Side-chain swaps in a nanobody designed against a FecR family protein

Target, a FecR family protein from Comamonadaceae: MFFPTLGWRCLPVLLLLSCQAFAQSSTIGYVKTVGGDASLVLGSDTTAAVVGMPIQEGHILKTGNAGGLGVVLKDNTSLSLGSNSEMAVRDFLYLPGKDALKLELGLVRGTLYYISGVIAKLRPDAVAIKTPTGMIGVRGTQFLVLVDPEDAK

Starting binder, a 122-residue nanobody: QVQLVESGGGSVQPGESLRLSCQASGRSINNMFMAWYRQAPGKQRELVARIANDGTALYGDSAWGRFTISRDNTRNTVYLQMTSLNVEDTAVYYCNGIEINPPTLRNGNKYWGRGTQVTVSS

A model of the two together, with the target as the first chain:
Amino acid sequence: MFFPTLGWRCLPVLLLLSCQAFAQSSTIGYVKTVGGDASLVLGSDTTAAVVGMPIQEGHILKTGNAGGLGVVLKDNTSLSLGSNSEMAVRDFLYLPGKDALKLELGLVRGTLYYISGVIAKLRPDAVAIKTPTGMIGVRGTQFLVLVDPEDAK
Amino acid sequence: QVQLVESGGGSVQPGESLRLSCQASGRSINNMFMAWYRQAPGKQRELVARIANDGTALYGDSAWGRFTISRDNTRNTVYLQMTSLNVEDTAVYYCNGIEINPPTLRNGNKYWGRGTQVTVSS
Repeated sequence: MFFPTLGWRCLPVLLLLSCQAFAQSSTIGYVKTVGGDASLVLGSDTTAAVVGMPIQEGHILKTGNAGGLGVVLKDNTSLSLGSNSEMAVRDFLYLPGKDALKLELGLVRGTLYYISGVIAKLRPDAVAIKTPTGMIGVRGTQFLVLVDPEDAK
Repeated sequence: QVQLVESGGGSVQPGESLRLSCQASGRSINNMFMAWYRQAPGKQRELVARIANDGTALYGDSAWGRFTISRDNTRNTVYLQMTSLNVEDTAVYYCNGIEINPPTLRNGNKYWGRGTQVTVSS
């Protein structure tokens, strides 16, 4: 009285995929323009920049010798990198209904053209650009910043 | 050829003020980041201040609250107004320029002046 059943119990594998979805749920902006050699780095992953590509917190934006990269954040902040530039989008919090506003950028090297969005217009002190020599707050509606390799010496 | 020539250095007493000038020739500063660096004896050269072509200024920690960088593009000149000088401000002060193409944000050639001595002593 034994039925030989080769019962493979299919375990649902769907639970393993849910953890990966949390890592990609927080889009804060998009690539708007690309010139020459430009890339996005997130953790160990490097991807060539393409117009429309999503930006996440922790992304590092890089440009080569003839590169250029423009991004727009969800608060309409516009960030344009010149050549030989490296900038991190370290923190972006845009919940104006809850008075939760923050934008922190790390400009490691190169040239940034900054155009203010809604965070800066509502709370200018919530915006910081950190550089190796110090921190820069918002200066009007648009401005240029240079970090030269000589500065880090 | 491009030249940057600093002037206005000299000896002053603590608490006094001094204004440095940097005259550029051979090229307009209209499309340059202009800067002042300084080097005290036995120390590394440090950024004092930088001013973008749009007038936006960045200050190093040593200059914060006491020094003001400015530019006069019509005279092709950059200034450093120094106030409340102390002995630690004794250094050679160098003018620096970095070309920029604003539409592309590409930086071009870098230029250095020969420096001007500032001495603060009682």

The site centres on the target strand from Gln142 to Leu146, flanked by strands bearing Ser80, Thr111, Tyr113 and Ile136 and followed by the acidic Asp148, Glu150 and Asp151. Numbering is sequential along each chain, rather than by an antibody scheme. All structures and changes in binding are computed, not measured. Each candidate is built on and compared with the running best, initially the starting binder. Swaps always name binder residues.

1. Asn53Val + Asp54Glu alters CDR2, where Asn53 grazes target Leu144 and Asp54 hydrogen-bonds to that residue's backbone. The predicted grip on the target tightens, and this candidate becomes the running best. Val53 remains peripheral, while Glu54 keeps the bond and also lies against target Phe143. Its extra methylene may supply useful reach, although either swap could contribute.

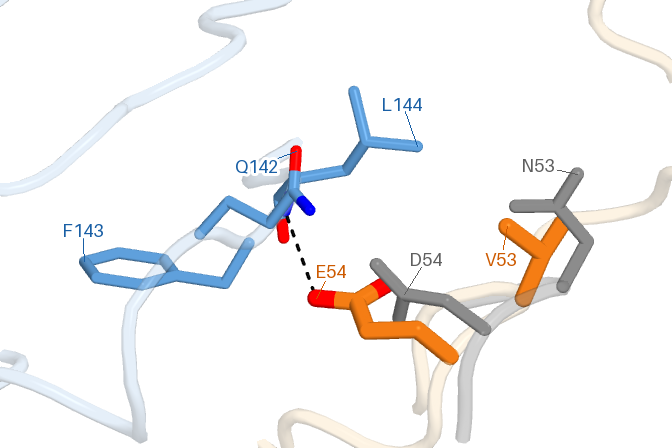
Asp54Glu and Asn53Val near target Gln142, Phe143 and Leu144, with old side chains gray, new ones orange and target residues blue. In every panel, a dashed line is a polar contact in that particular model; the text follows the consensus of the predictions, so the two can differ.

2. Leu58Pro + Leu105Val replaces a CDR2 leucine resting on target Ile136 and a CDR3 leucine covering target Ser80, Gly82 and Tyr113. The pair pushes predicted binding sharply downward and is dropped. No reliable complex emerges. Both replacements have less reach, and proline may also distort the backbone.

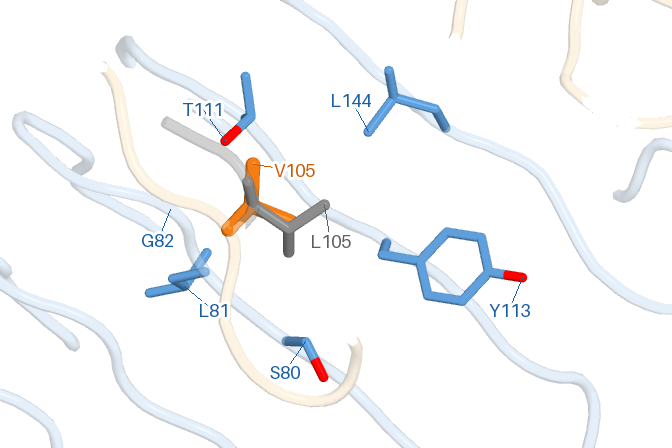
Leu105Val beside target Ser80, Gly82 and Tyr113.

3. Asn30Ser + Val53Asn changes a CDR1 residue with no lasting target contact and restores the original residue beside target Leu144. The binder is predicted to end up binding worse, so Val53 stays. Ser30 finds no steady partner, Asn53 only brushes Leu144, and binder Ile100 now meets that leucine too. These contacts do not explain the loss, though the result is compatible with Val53 having helped earlier.

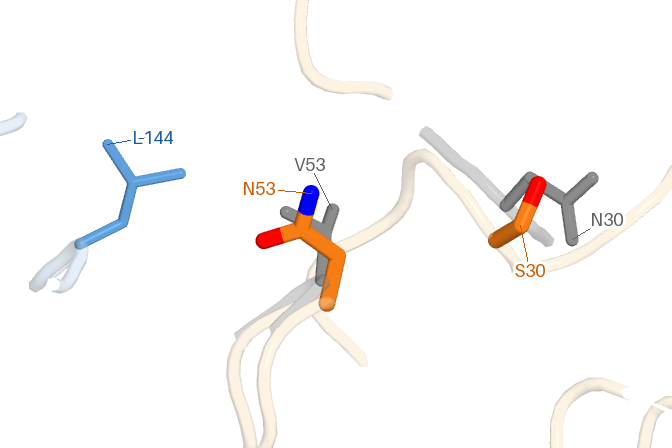
Val53Asn and Asn30Ser, shown with target Leu144.

4. Ala52Phe + Glu54Gln enlarges a CDR2 residue touching target Leu144 and neutralizes the one that meets Phe143 and the Leu144 backbone. Following these swaps, the modelled binder binds much more weakly, and neither is kept. Phe52 lies against target Ile136 and Val145 instead, while Gln54 keeps Phe143 but loses the hydrogen bond. Binder Tyr37 and Ile100 gain contacts with target Asp151 and Thr111, respectively, suggesting that the bulky ring shifts the fit.

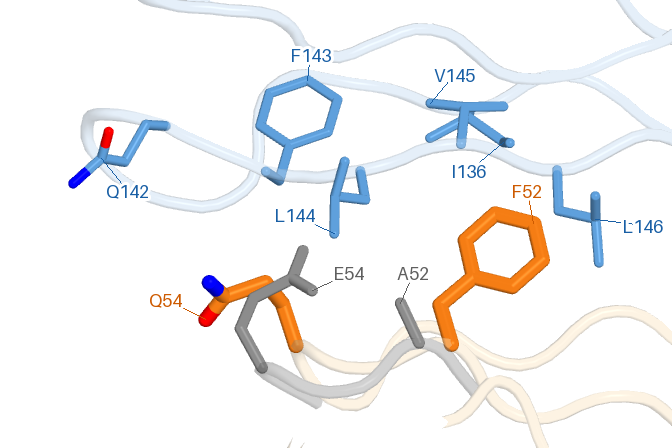
Glu54Gln and Ala52Phe among target Ile136, Phe143, Leu144 and Val145.

5. Phe33Leu + Glu54Trp replaces the CDR1 ring spanning target Leu144, Val145 and Leu146, along with the glutamate bonded to the Leu144 backbone. With both swaps, expected affinity falls steeply, and the candidate is set aside. Its placement is uncertain. Leucine probably covers less of the strand, and tryptophan cannot accept a hydrogen bond as a carboxylate does.

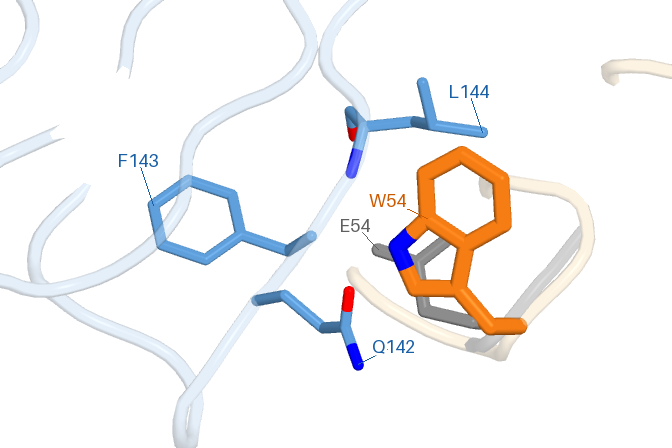
Glu54Trp near target Gln142, Phe143 and Leu144, overlaid on the running best's pose.

6. Leu58Glu + Arg106Ala changes the leucine on target Ile136 and a CDR3 arginine skimming target Asn65, Ala66 and Ser83. The predicted grip loosens greatly, and the running best stands. Glu58 still touches Ile136 and adds a hydrogen bond to target Thr133, while Ala106 only grazes Ser83. The new bond may not repay the cost of placing a charge against a hydrophobic side chain.

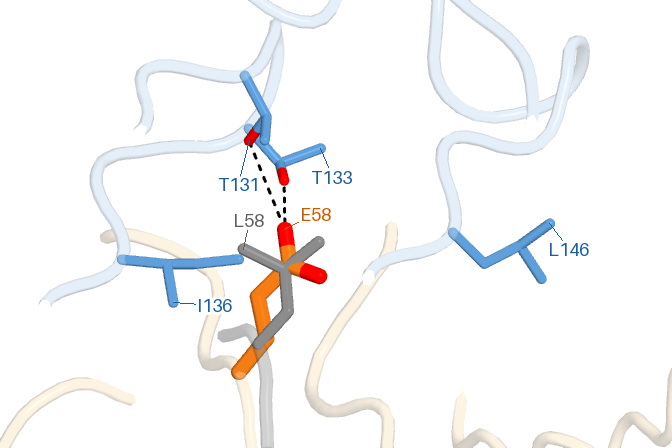
Leu58Glu with target Thr131, Thr133, Ile136 and Leu146.

7. Thr56Val + Leu105Phe alters a CDR2 threonine against target Arg139 and Phe143 and the leucine over target Ser80, Gly82 and Tyr113. Together they drive computed binding far downward and are discarded. Val56 keeps the same partners, but Phe105 leaves Ser80 and Gly82 to lie on Tyr113 and Leu144. Binder Ala52 also loses target Leu144. The ring may fit poorly where leucine sat, though the missing threonine hydroxyl could matter too.

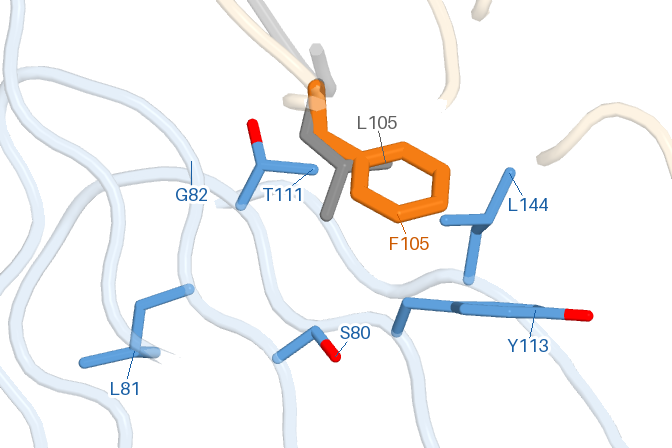
Leu105Phe among target Ser80, Gly82, Tyr113 and Leu144.

8. Arg106Lys + Lys110Arg exchanges basic residues in CDR3, the first lightly touching target Asn65, Ala66 and Ser83, the second salt-bridged to target Asp148. The binder is predicted to bind about as well as before, and the running best is unchanged. Lys106 brushes only Ser83, and Arg110 retains the bridge. Preserving the charges probably suffices here.

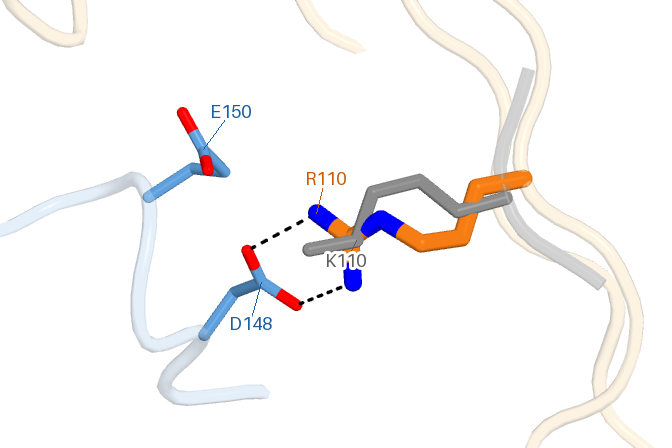
Lys110Arg beside target Asp148 and Glu150.

9. Ile98Gln + Leu105Met replaces a CDR3 isoleucine against target Leu146 and Asp148 and the leucine at target Ser80, Gly82 and Tyr113. Afterwards, predicted binding is much weaker, and the pair is rejected. Gln98 retains only Leu146. Met105 gives up Ser80 while adding target Thr111 and Leu144, and binder Leu47 loses target Thr133. A flexible chain may touch more residues yet fit less snugly than leucine.

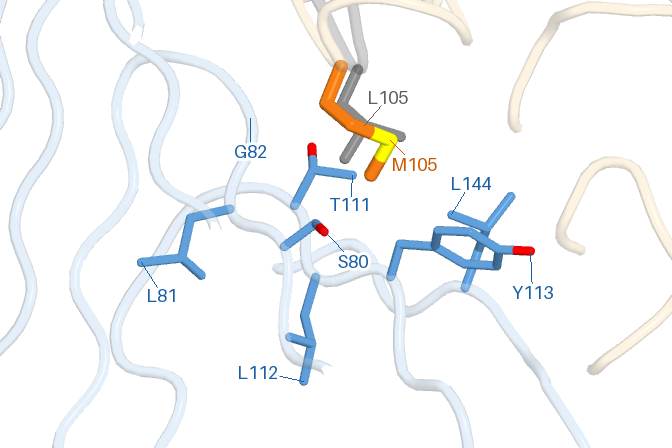
Leu105Met among target Ser80, Gly82, Thr111, Tyr113 and Leu144.

10. Arg50Lys + Arg106Leu changes the CDR2 arginine that lies along target Leu146 and salt-bridges Asp151, plus the peripheral arginine near target Asn65, Ala66 and Ser83. Should the binder carry both, its affinity is expected to fall markedly, so neither is adopted. The complex cannot be modelled with confidence. Lysine keeps the charge at position 50 but may lack the necessary reach and hydrogen-bonding geometry, and the lost charge at 106 could also count.

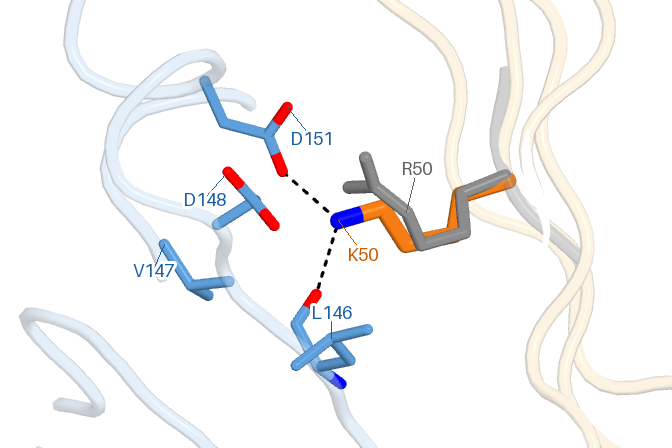
Arg50Lys near target Leu146, Asp148 and Asp151.

11. Phe33Leu + Leu58Ala shrinks the side chains covering target Leu144 to Leu146 and target Ile136, respectively. The modelled grip slackens severely, and the candidate is dropped. No dependable binding arrangement is found, plausibly because two hydrophobic contacts are thinned at once.

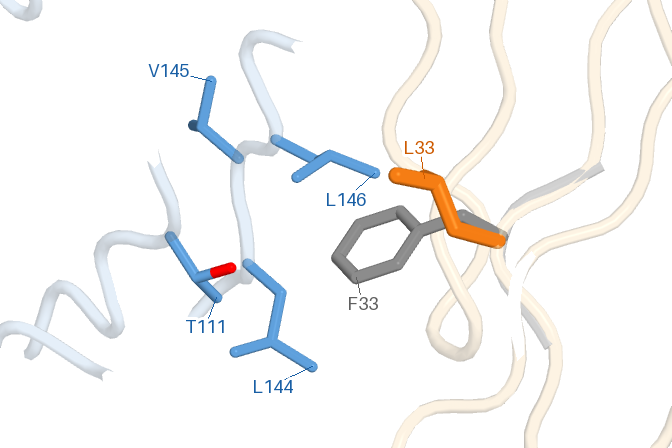
Phe33Leu over target Thr111, Leu144, Val145 and Leu146, superimposed on the running best's pose.

12. Thr56Phe + Leu105Arg enlarges the residue against target Arg139 and Phe143 and puts a charge on the one covering target Ser80, Gly82 and Tyr113. This sends predicted binding steeply downward, and neither swap survives. The binder has no well-defined position. Crowding at either site, or an arginine confined against an uncharged patch, could be responsible.

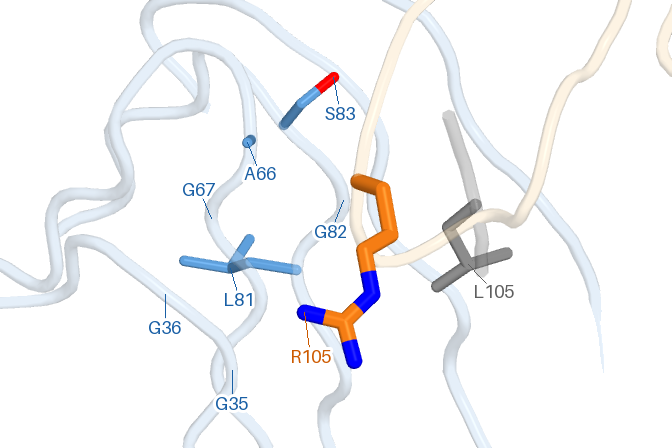
Leu105Arg near target Ala66, Gly82 and Ser83, placed on the running best's pose.

13. Leu58Thr + Arg106Thr puts short polar residues in place of the leucine on target Ile136 and the arginine grazing target Asn65, Ala66 and Ser83. The binder is computed to bind far worse, and the running best stays. No trustworthy complex results. Threonine probably covers Ile136 poorly, though position 106 also loses its charge again.

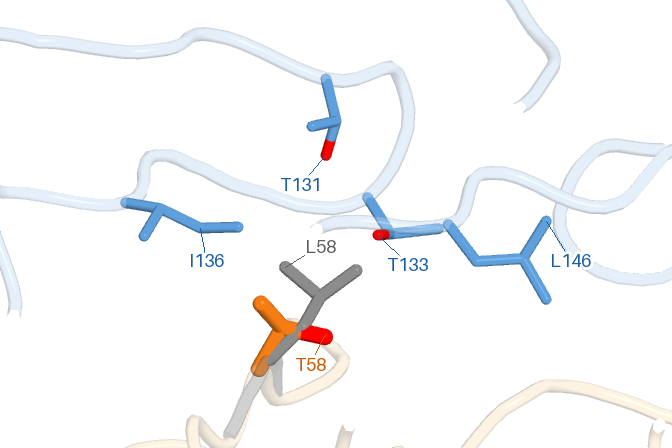
Leu58Thr near target Thr133 and Ile136, overlaid on the running best's pose.

14. Arg50Phe + Leu105Tyr places rings at the position contacting target Leu146 and Asp151 and at the one contacting target Ser80, Gly82 and Tyr113. Following the change, the binder is expected to bind much more weakly and is set aside. Its docking is unresolved. Phenylalanine cannot form the salt bridge, and tyrosine may be too bulky for position 105.

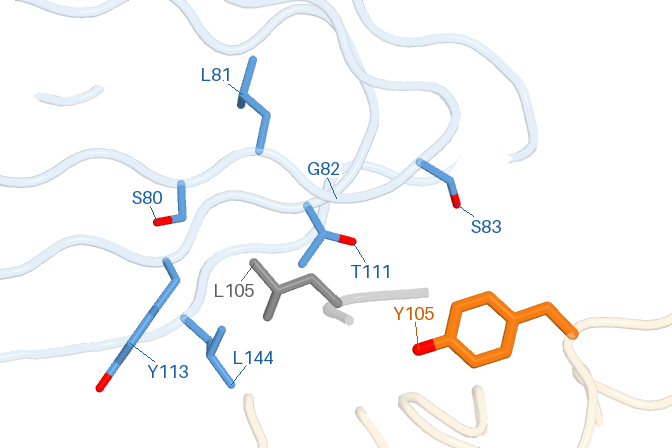
Leu105Tyr beside target Ser80, Gly82 and Tyr113, superimposed on the running best's pose.

15. Ile100His + Asn107Thr alters two CDR3 residues at target Thr111, the first grazing it and the second hydrogen-bonded to it. Predicted affinity holds roughly steady, and the swaps are not carried forward. His100 meets target Leu144, Thr107 meets target Leu146, and binder Asp61 gains a backbone-to-backbone hydrogen bond with target Thr133. The Thr111 bond thus appears replaceable by other contacts.

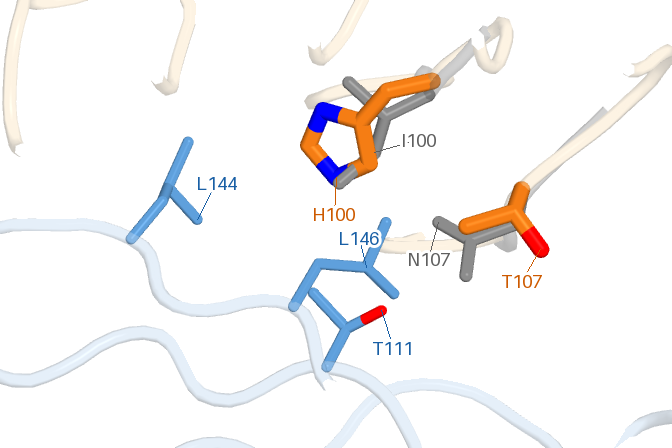
Asn107Thr and Ile100His with target Thr111, Leu144 and Leu146.

16. Arg50Tyr + Tyr59Arg replaces the arginine at target Leu146 and Asp151 and a CDR2 tyrosine in light contact with target Thr133. The computed grip loosens drastically, and the pair is discarded. No convincing complex forms. An arginine at position 59 presumably cannot stand in for the one that reached Asp151.

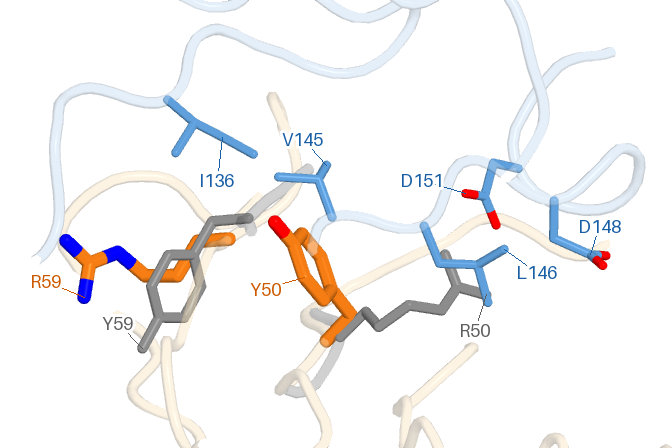
Arg50Tyr and Tyr59Arg with target Ile136, Leu146 and Asp151, placed on the running best's pose.

17. Pro102Phe + Lys110Arg changes a CDR3 proline without a steady target partner and the lysine bridged to target Asp148. The pair pushes predicted binding upward and enters the running best. Phe102 rests against target Leu144, and Arg110 keeps the bridge. Since Lys110Arg brought no evident change in candidate 8, the new hydrophobic contact is the likelier cause, although Pro102Phe is not tested alone.

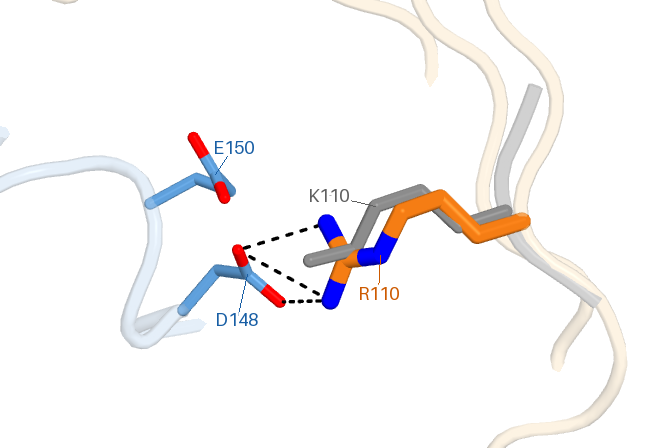
Lys110Arg alongside target Asp148 and Glu150.

18. Ile98Arg + Asn107Leu replaces the isoleucine against target Leu146 and Asp148 and the asparagine bonded to target Thr111. The binder is predicted to end up binding better, and both swaps are kept. Arg98 still lies along Leu146 and now salt-bridges target Asp148 and Glu150, while Leu107 trades the hydrogen bond for contact with target Leu146 and Pro149. Nearby, binder Arg110 settles against Asp148 and Glu150, binder Tyr37 shifts its packing from Glu150 to Asp151, binder Arg45 loses its bridge to Glu150, and binder Leu47 leaves Asp151. Better charge matching and added hydrophobic cover may both contribute.

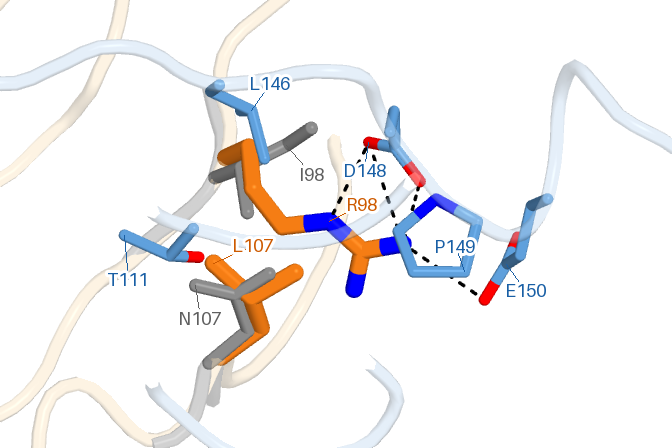
Ile98Arg and Asn107Leu among target Thr111, Leu146, Asp148, Pro149 and Glu150.

The best design overall is candidate 18, carrying Asn53Val + Asp54Glu + Ile98Arg + Pro102Phe + Asn107Leu + Lys110Arg. It is predicted to bind far better than the starting binder, with a confidently modelled interface.

Final sequence: QVQLVESGGGSVQPGESLRLSCQASGRSINNMFMAWYRQAPGKQRELVARIAVEGTALYGDSAWGRFTISRDNTRNTVYLQMTSLNVEDTAVYYCNGREINFPTLRLGNRYWGRGTQVTVSS

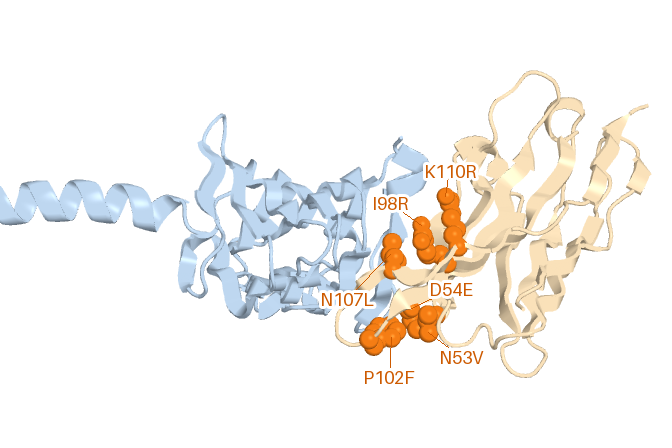
The whole final complex, with the target pale blue, the binder pale orange and side chains that differ from the start as orange spheres.

For this target, the predictions favor hydrophobic cover over the Leu144 to Leu146 strand, supplied by binder Phe33, a small Ala52, Phe102 and Leu107. Binder Glu54 suits the strand's edge, accepting a hydrogen bond from the target Leu144 backbone while touching Phe143, with Val53 and Thr56 alongside. Leucine is preferred at binder position 58, against target Gly134 and Ile136, and at 105, against target Ser80, Gly82 and Tyr113. The target's acidic Asp148, Glu150 and Asp151 call for long basic side chains, here binder Arg50, Arg98 and Arg110, with binder Tyr37 hydrogen-bonding to Asp151.

The predictions argue against replacing binder Arg50, even with lysine, shrinking Phe33, enlarging Ala52, losing the carboxylate at 54, or exchanging either Leu58 or Leu105, and they favor keeping a positive charge at 106. Because every candidate carries two swaps, these preferences are inferred from pairs rather than established for single residues.